The target is a lipocalin-like domain-containing protein from Mucilaginibacter.

Target sequence: MKKVYGFLFMAVILFAAGCKQDPLVVPAYLQNAKLIGKWYLKELVITQEDGTTSPPLTDFTDKDYFDFKTGNAATYSSTIYGSTYEGYYSANSQNTPNTLSFKSGSLLLRYDIYSLDPLGNLVLDETIVDTDSGFPATTYYRYTYNKTL

Starting binder sequence: GRRFTLEDLREEYPMLYRILLFGLDDDEDAARAVFDADDDLDDAEAAFRAIVRYFAERGDRAASIFSHVLRVRR

The predicted pose of the binder on its target:
């Protein structure tokens, strides 16, 4: 009985795969077009490895933003780091869907794209692993951006 | 130049000031003590290193937040 159900389950999967000769794939350029424009940082939540979670940090200004431009150019401005960076971004690259990286000289920022709504929020997740032998830790950062100030 | 103070952090890096207080359970007197205990705070980077040392010496995971700030600024 269970082996028969397993066989039928496998047959259904194979049958469905054959019926999906033209599967819907969202090309990277369509997803990346949704990123274009200036996104202001609205909220940062920091979660430590033990689950301790900061209050939402919301005292951001018009100096806290990503501006994604054509030609993969971008500006990153942050009052957290006290600087403005001109550089290049890559998003949803081959074999790395739902990721975003930004590079400016030696600066490299990497995020998972948790959600992207071009009329709403861009939510970026950053995981930082500190492997210092005296204090190993993993810290999770969730950034919420919006195109409205 | 002149010594980098907790007030300089609040003015120039307001979000890092908030993160420092998060790591110190909103104890501003403790935050001031971190800055007052070190005579060699010549700039923001020296202050960030002092903050990392303060948390790391206490086994506090908040050290990694400020370590990440130092890494990004390089």
């Amino acid at each position: 009985m269970k082996k028969v159900y397993g066989f039928l389950f496998m047959a259904v999967i194979l049958f469905a795969a054959g019926c999906k000769q033209d599967p819907l794939v969202v090309p990277a350029y369509l997803q990346n077009a949704k990123l274009i424009g200036k996104w202001y940082l609205k909220e940062l939540v920091i979660t430590q490895e033990d689950g301790t979670t900061s209050p939402p940090l919301t005292d951001f200004t018009d100096k806290d933003y990503f501006d994604f431009k054509t030609g993969n150019a971008a500006t990153y401005s942050s009052t957290i780091y006290g600087s403005t960076y001109e550089g290049y971004y890559s998003a949803n690259s081959q074999n790395t869907p739902n990721t975003l990286s930004f590079k400016s000289g030696s600066l490299l920022l990497r995020y998972d794209i948790y959600s992207l709504d071009p009329l709403g929020n861009l939510v970026l997740d950053e995981t930082i692993v500190d492997t210092d032998s005296g204090f190993p830790a993993t810290t999770y950062y969730r950034y919420t951006y919006n195109k409205t100030l | 130049g002149r010594r980098f103070t907790l007030e300089d952090l609040r003015e120039e890096y307001p979000m890092l000031y908030r993160i420092l207080l998060f790591g110190l359970d909103d104890d501003e007197d403790a935050a001031r003590a971190v800055f007052d205990a070190d005579d060699d705070l010549d700039d923001a980077e020296a202050a960030f290193r002092a903050i990392v040392r303060y948390f790391a010496e206490r086994g506090d995971r908040a050290a990694s937040i400020f370590s990440h700030v130092l890494r990004v600024r390089r």

Every structure and effect described here comes from a computational prediction, and none has been measured.

Round 1 takes the starting minibinder as its template and swaps arginine 61 to proline. In helix 5, Arg61 rests against the target's Phe135 and Ala137. The variant's predicted interaction loses strength against the template, so arginine stays. Pro61 cannot be placed with confidence, but proline lacks a backbone amide hydrogen and may disturb the helix.

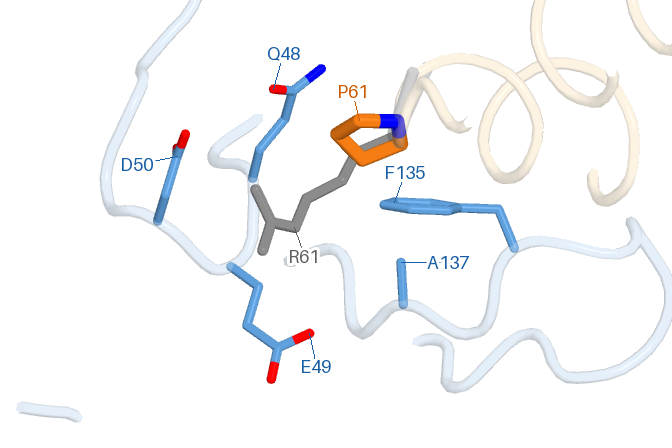
Arginine 61 to proline near target Glu49, Phe135 and Ala137, with the old side chain gray, the new one orange and target residues blue. These views use one predicted model apiece and draw its polar contacts as dashes; a bond that most other predictions lack is treated as absent in the text.

Round 2 swaps methionine 15 to isoleucine in helix 2, where Met15 touches the target's Asp59 and Phe60. The variant gains a great deal of predicted affinity and becomes the template. Ile15 keeps those neighbors and adds target Leu57 and Ile80. A compact, branched side chain probably fits this largely hydrophobic patch better than flexible methionine.

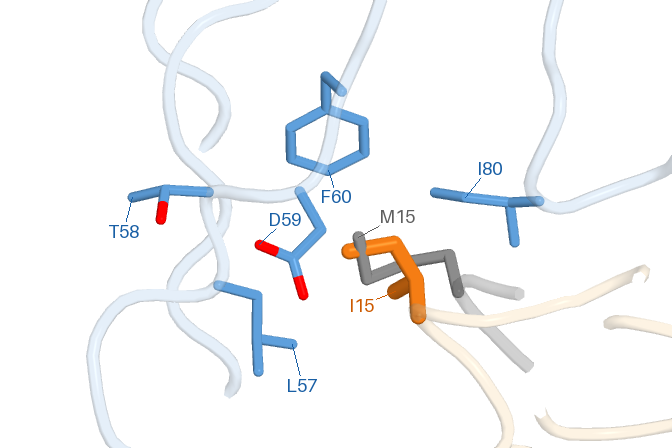
Methionine 15 to isoleucine among target Leu57, Asp59, Phe60 and Ile80.

Round 3 swaps valine 34 to isoleucine and serine 64 to glycine. Val34, in helix 3, has no lasting target contact, while Ser64, in helix 5, touches target Asp130 and hydrogen bonds to Thr139. Computed for this pair: tighter binding, and both swaps enter the template. Ile34 remains off the interface, Gly64 only grazes Asp130, and binder Ile65 now meets target Thr139. Removing the serine side chain may let the helix settle closer, though neither swap is tested alone.

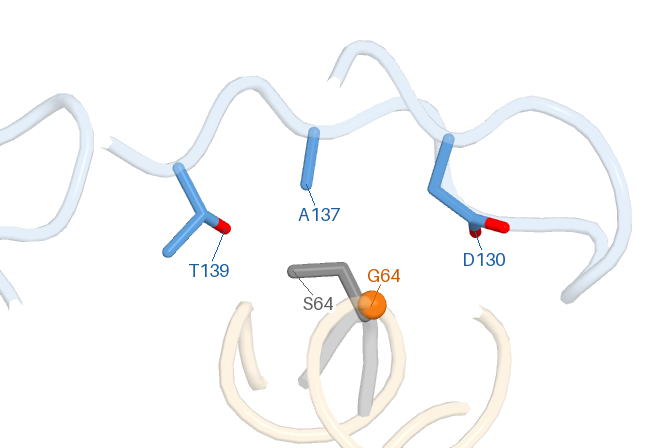
Serine 64 to glycine beside target Asp130, Ala137 and Thr139.

Round 4 changes isoleucine 15 to methionine and aspartate 60 to serine. Ile15 sits against target Leu57, Asp59, Phe60 and Ile80, and the binder's loop residue Asp60 brushes target Gln48 and Phe135. What follows for predicted binding is a large impairment, and the template stands. Met15 reaches target Leu44 but gives up Leu57 and Asp59, while Ser60 holds no stable contact. Given round 2, methionine is the likely culprit, although serine may contribute.

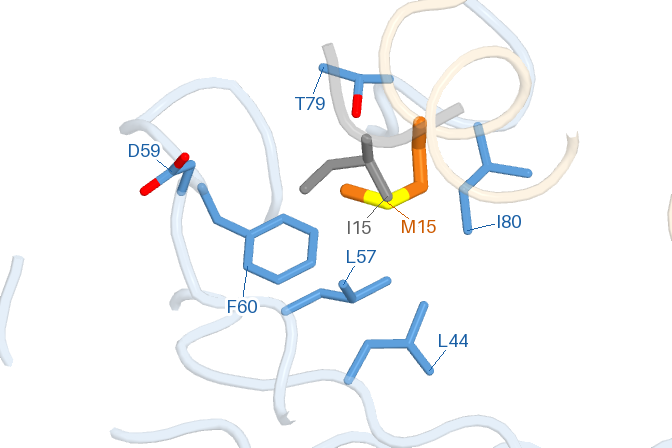
Isoleucine 15 to methionine near target Leu44, Leu57, Phe60 and Ile80.

Round 5 swaps glutamate 12 to arginine and valine 72 to alanine. Glu12, in helix 1, just reaches target Thr79, and Val72, in helix 5, lies against target Tyr81 and Leu107. The modelled interaction loses much of its strength, and neither swap is kept. Arg12 finds no steady partner, and Ala72 retains only Tyr81. Lost hydrophobic packing is a plausible cause, but this round cannot separate it from the charge reversal.

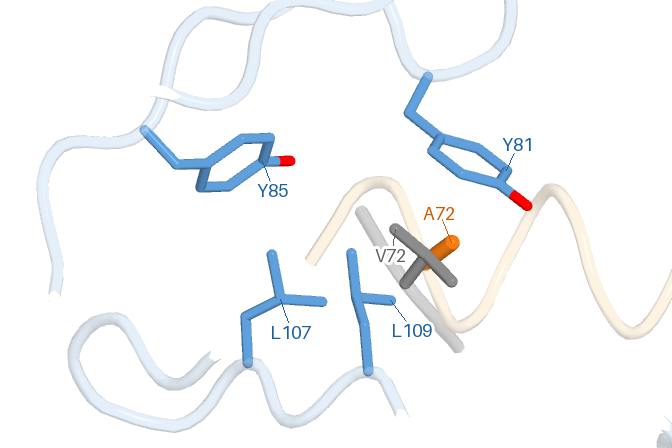
Valine 72 to alanine near target Tyr81, Tyr85 and Leu107.

Round 6 swaps arginine 73 to leucine. At the end of helix 5, Arg73 lies against target Tyr81 and hydrogen bonds to its backbone. The variant loses a great deal of predicted affinity and is dropped. Leu73 still touches Tyr81, but its side chain cannot donate a hydrogen bond, which suggests that packing alone is insufficient here.

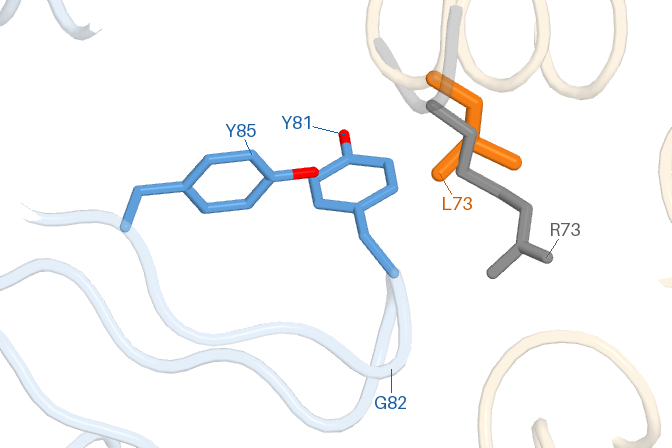
Arginine 73 to leucine beside target Tyr81, Gly82 and Tyr85.

Round 7 swaps arginine 61 to histidine. In the current template, Arg61 forms a salt bridge with target Glu49 and touches Phe135 and Ala137. Computed for histidine: essentially unaltered binding, so the template keeps arginine. His61 loses the salt bridge but holds the same neighbors and adds target Gln48 and Asp50. The broader packing may make up for the missing charge pair.

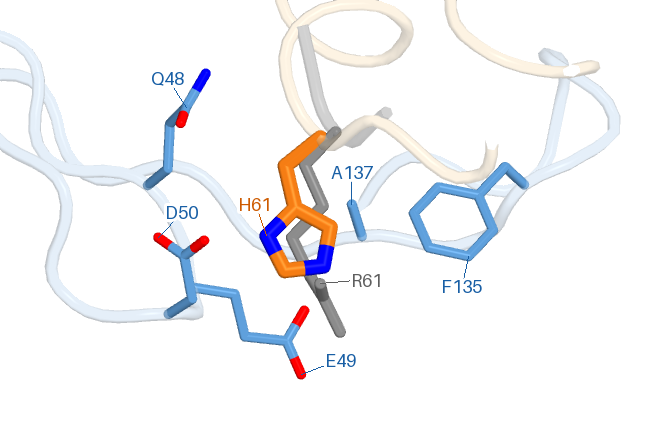
Arginine 61 to histidine among target Gln48, Glu49, Asp50, Phe135 and Ala137.

Round 8 changes isoleucine 15 to tryptophan, at the patch formed by target Leu57, Asp59, Phe60 and Ile80. The expected consequence for binding is severe impairment, and isoleucine stays. Trp15 trades Asp59 for target Leu44, while over in helix 5, binder Ile65, Val69 and Val72 lose their contacts with target Thr139, Tyr81 and Leu107, respectively. The bulky ring seems to prop the binder away from the surface.

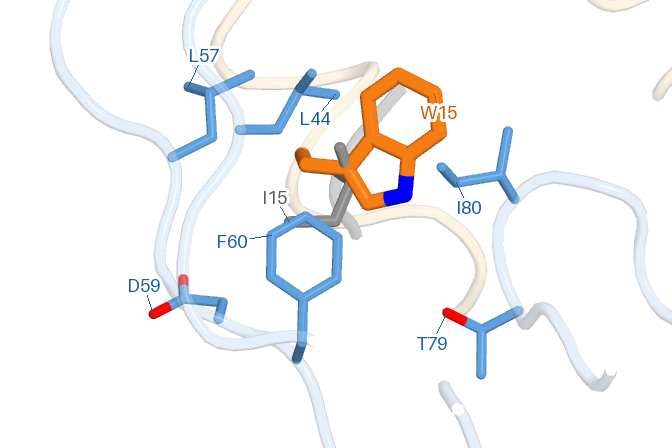
Isoleucine 15 to tryptophan near target Leu44, Leu57, Phe60 and Ile80.

Round 9 swaps arginine 18 to asparagine and alanine 56 to leucine. Arg18, in helix 2, makes a salt bridge with target Asp59, and Ala56, in helix 4, skims target Ser133. The predicted interaction is far weaker than the template's, and the pair is discarded. Leu56 now presses on Ser133, while Asn18 merely brushes target Leu57. Short, neutral asparagine cannot replace the salt bridge, a likely cost, though either swap could be responsible.

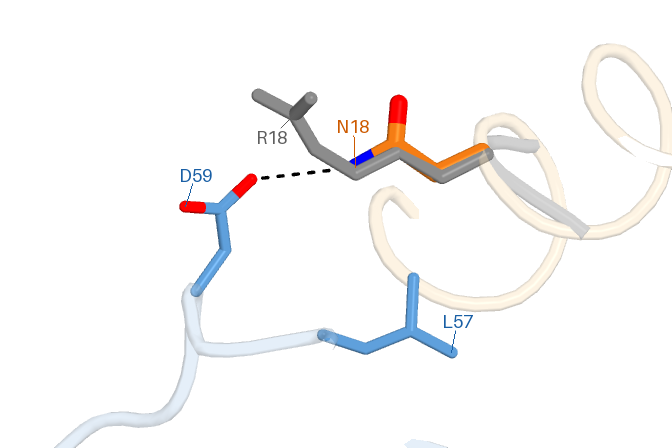
Arginine 18 to asparagine beside target Leu57 and Asp59.

Round 10 swaps valine 72 to alanine alone, at the contact with target Tyr81 and Leu107. The variant's predicted affinity falls sharply, so valine remains. Ala72 keeps Tyr81 and makes a backbone hydrogen bond to target Tyr85, but no longer reaches Leu107. Valine's extra methyl groups apparently fill space that matters, and their removal could by itself account for round 5.

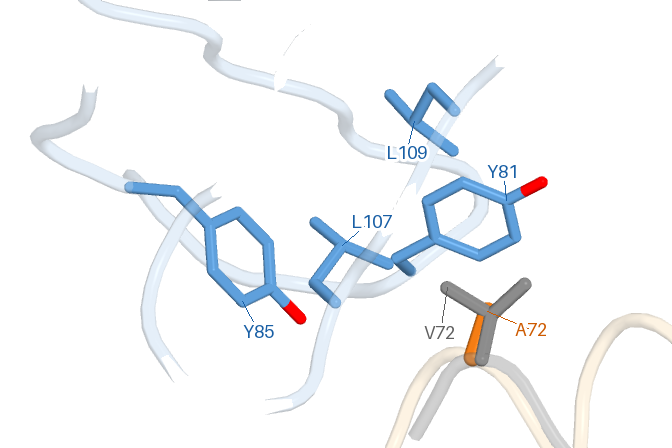
Valine 72 to alanine with target Tyr81, Tyr85, Leu107 and Leu109.

Round 11 swaps phenylalanine 22 to tryptophan. From helix 2, Phe22 lies along the target loop running from Thr52 to Pro55. Computed for tryptophan: tighter binding, making this the new template. Trp22 keeps the loop and extends to Ile46 and Gln48 on a target strand. The larger ring probably helps by covering surface that phenylalanine leaves exposed.

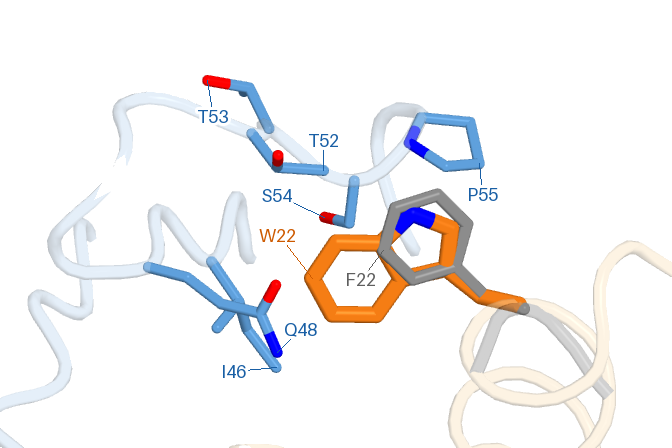
Phenylalanine 22 to tryptophan with target Ile46, Gln48 and Thr52 through Pro55.

Round 12 changes valine 52 to serine in helix 4, where Val52 lightly touches target Ser133. What follows for predicted binding is no net effect, and the template is unchanged. Ser52 makes the same glancing contact, so this position is probably too peripheral for its polarity to matter much.

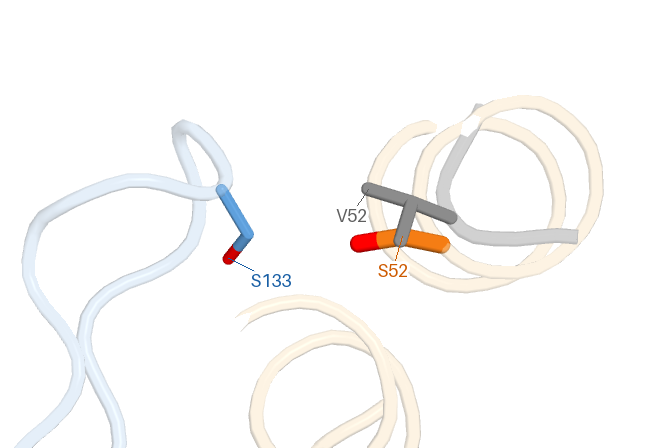
Valine 52 to serine beside target Ser133.

Round 13 swaps leucine 16 to tryptophan and arginine 73 to aspartate. Leu16, in helix 2, leans on target Ile80, while Arg73 holds target Tyr81. The modelled interaction loses a great deal of strength, and both swaps are dropped. Trp16 still touches Ile80 and adds a hydrogen bond to its backbone, but Asp73 has no lasting target contact. Round 6 points to the missing arginine as the likely cause, without clearing tryptophan.

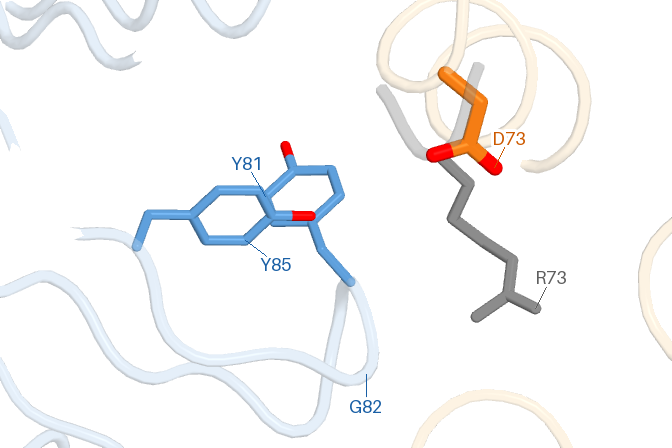
Arginine 73 to aspartate near target Tyr81, Gly82 and Tyr85.

Round 14 swaps alanine 63 to methionine in helix 5, where Ala63 scarcely reaches target Ser133. The variant loses much of its predicted affinity, so alanine stays. Met63 makes no consistent contact with the target, and the contacts do not explain so large a loss.

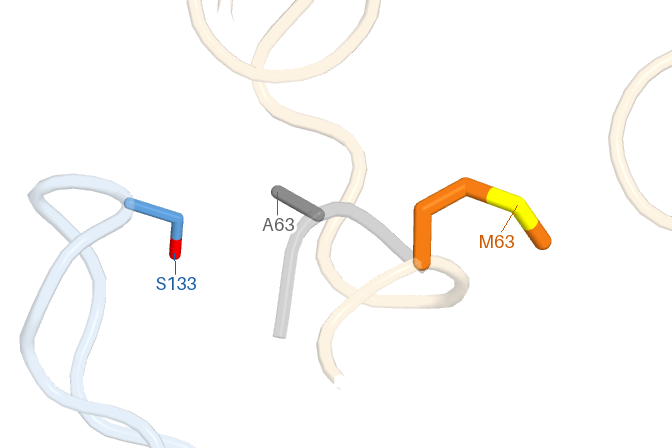
Alanine 63 to methionine near target Ser133.

Round 15 swaps isoleucine 15 to aspartate, amid target Leu57, Asp59, Phe60 and Ile80. Computed for aspartate: far weaker binding, and the template stands. Asp15 keeps only Phe60 and lies close to the target's Asp64. It probably pays both for lost hydrophobic packing and for bringing like charges together.

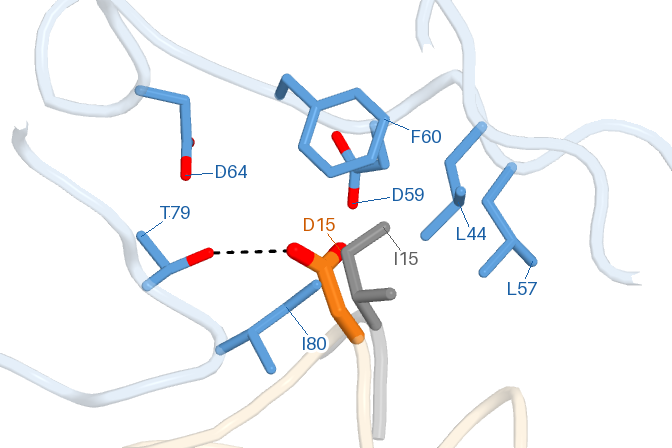
Isoleucine 15 to aspartate among target Leu57, Asp59, Phe60, Asp64 and Ile80.

Round 16 changes leucine 16 to asparagine and valine 52 to isoleucine. Leu16 rests on target Ile80, and Val52 grazes target Ser133. The predicted result for binding is no real change, and neither swap is carried forward. Asn16 hydrogen bonds to the backbone of Ile80, and Ile52 sits more fully against Ser133. These contacts may offset the lost leucine packing, but their separate effects are unknown.

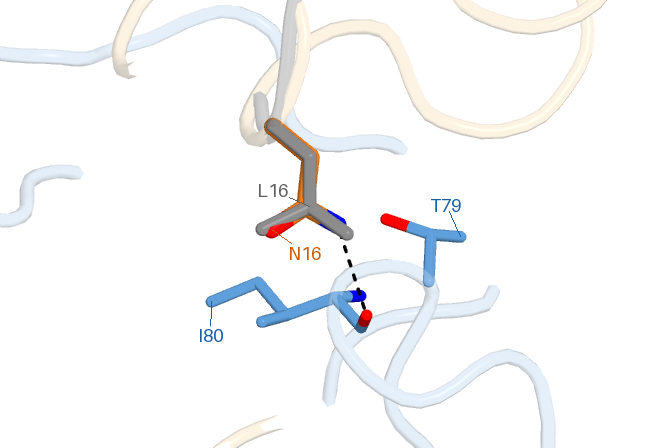
Leucine 16 to asparagine beside target Thr79 and Ile80.

Round 17 swaps alanine 56 to leucine. In this template, Ala56 touches target Phe135. The variant's predicted interaction keeps about the strength of the template, which is retained. Leu56 contacts target Ser133 instead, apparently an even trade. This points to the Arg18 swap as the main cost in round 9, although the template has changed since then.

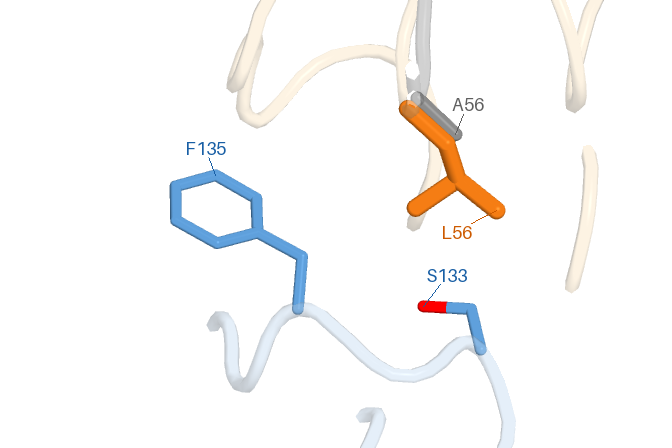
Alanine 56 to leucine near target Ser133 and Phe135.

The best design is the template from round 11, predicted to bind far better than the start, with a confidently modelled interface. It carries methionine 15 to isoleucine, phenylalanine 22 to tryptophan, valine 34 to isoleucine and serine 64 to glycine.

Final binder sequence: GRRFTLEDLREEYPILYRILLWGLDDDEDAARAIFDADDDLDDAEAAFRAIVRYFAERGDRAAGIFSHVLRVRR

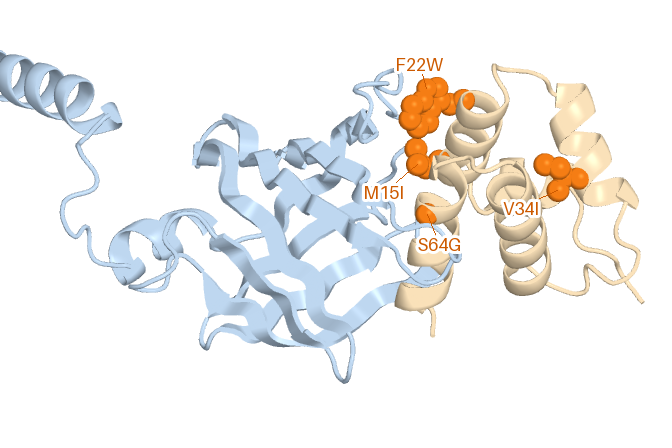
The whole final complex, with the target pale blue, the binder pale orange and the side chains that differ from the start as orange spheres.

Against this target, the predictions favor an interface carried by binder helices 2 and 5. On helix 2, position 15 does best with compact, branched isoleucine against target Leu57, Phe60 and Ile80. Position 22 has room for a large aromatic, with tryptophan spanning a target loop and the adjoining strand. Arginine at 18 appears worth keeping for its salt bridge to target Asp59, and binder Ile19, never varied, adds hydrophobic contact.

On helix 5, the predictions favor valine at 72, large enough to reach target Leu107, and arginine at 73, which hydrogen bonds to the backbone of target Tyr81. Small residues suit positions 63 and 64, although glycine's benefit is seen only together with Ile34. Position 61 accepts arginine or histidine, and positions 52 and 56 on helix 4 look tolerant.

The choices to avoid, by these predictions, are methionine, tryptophan or aspartate at binder position 15, proline at 61, methionine at 63, alanine at 72, and replacements at 73 that give up the hydrogen bond.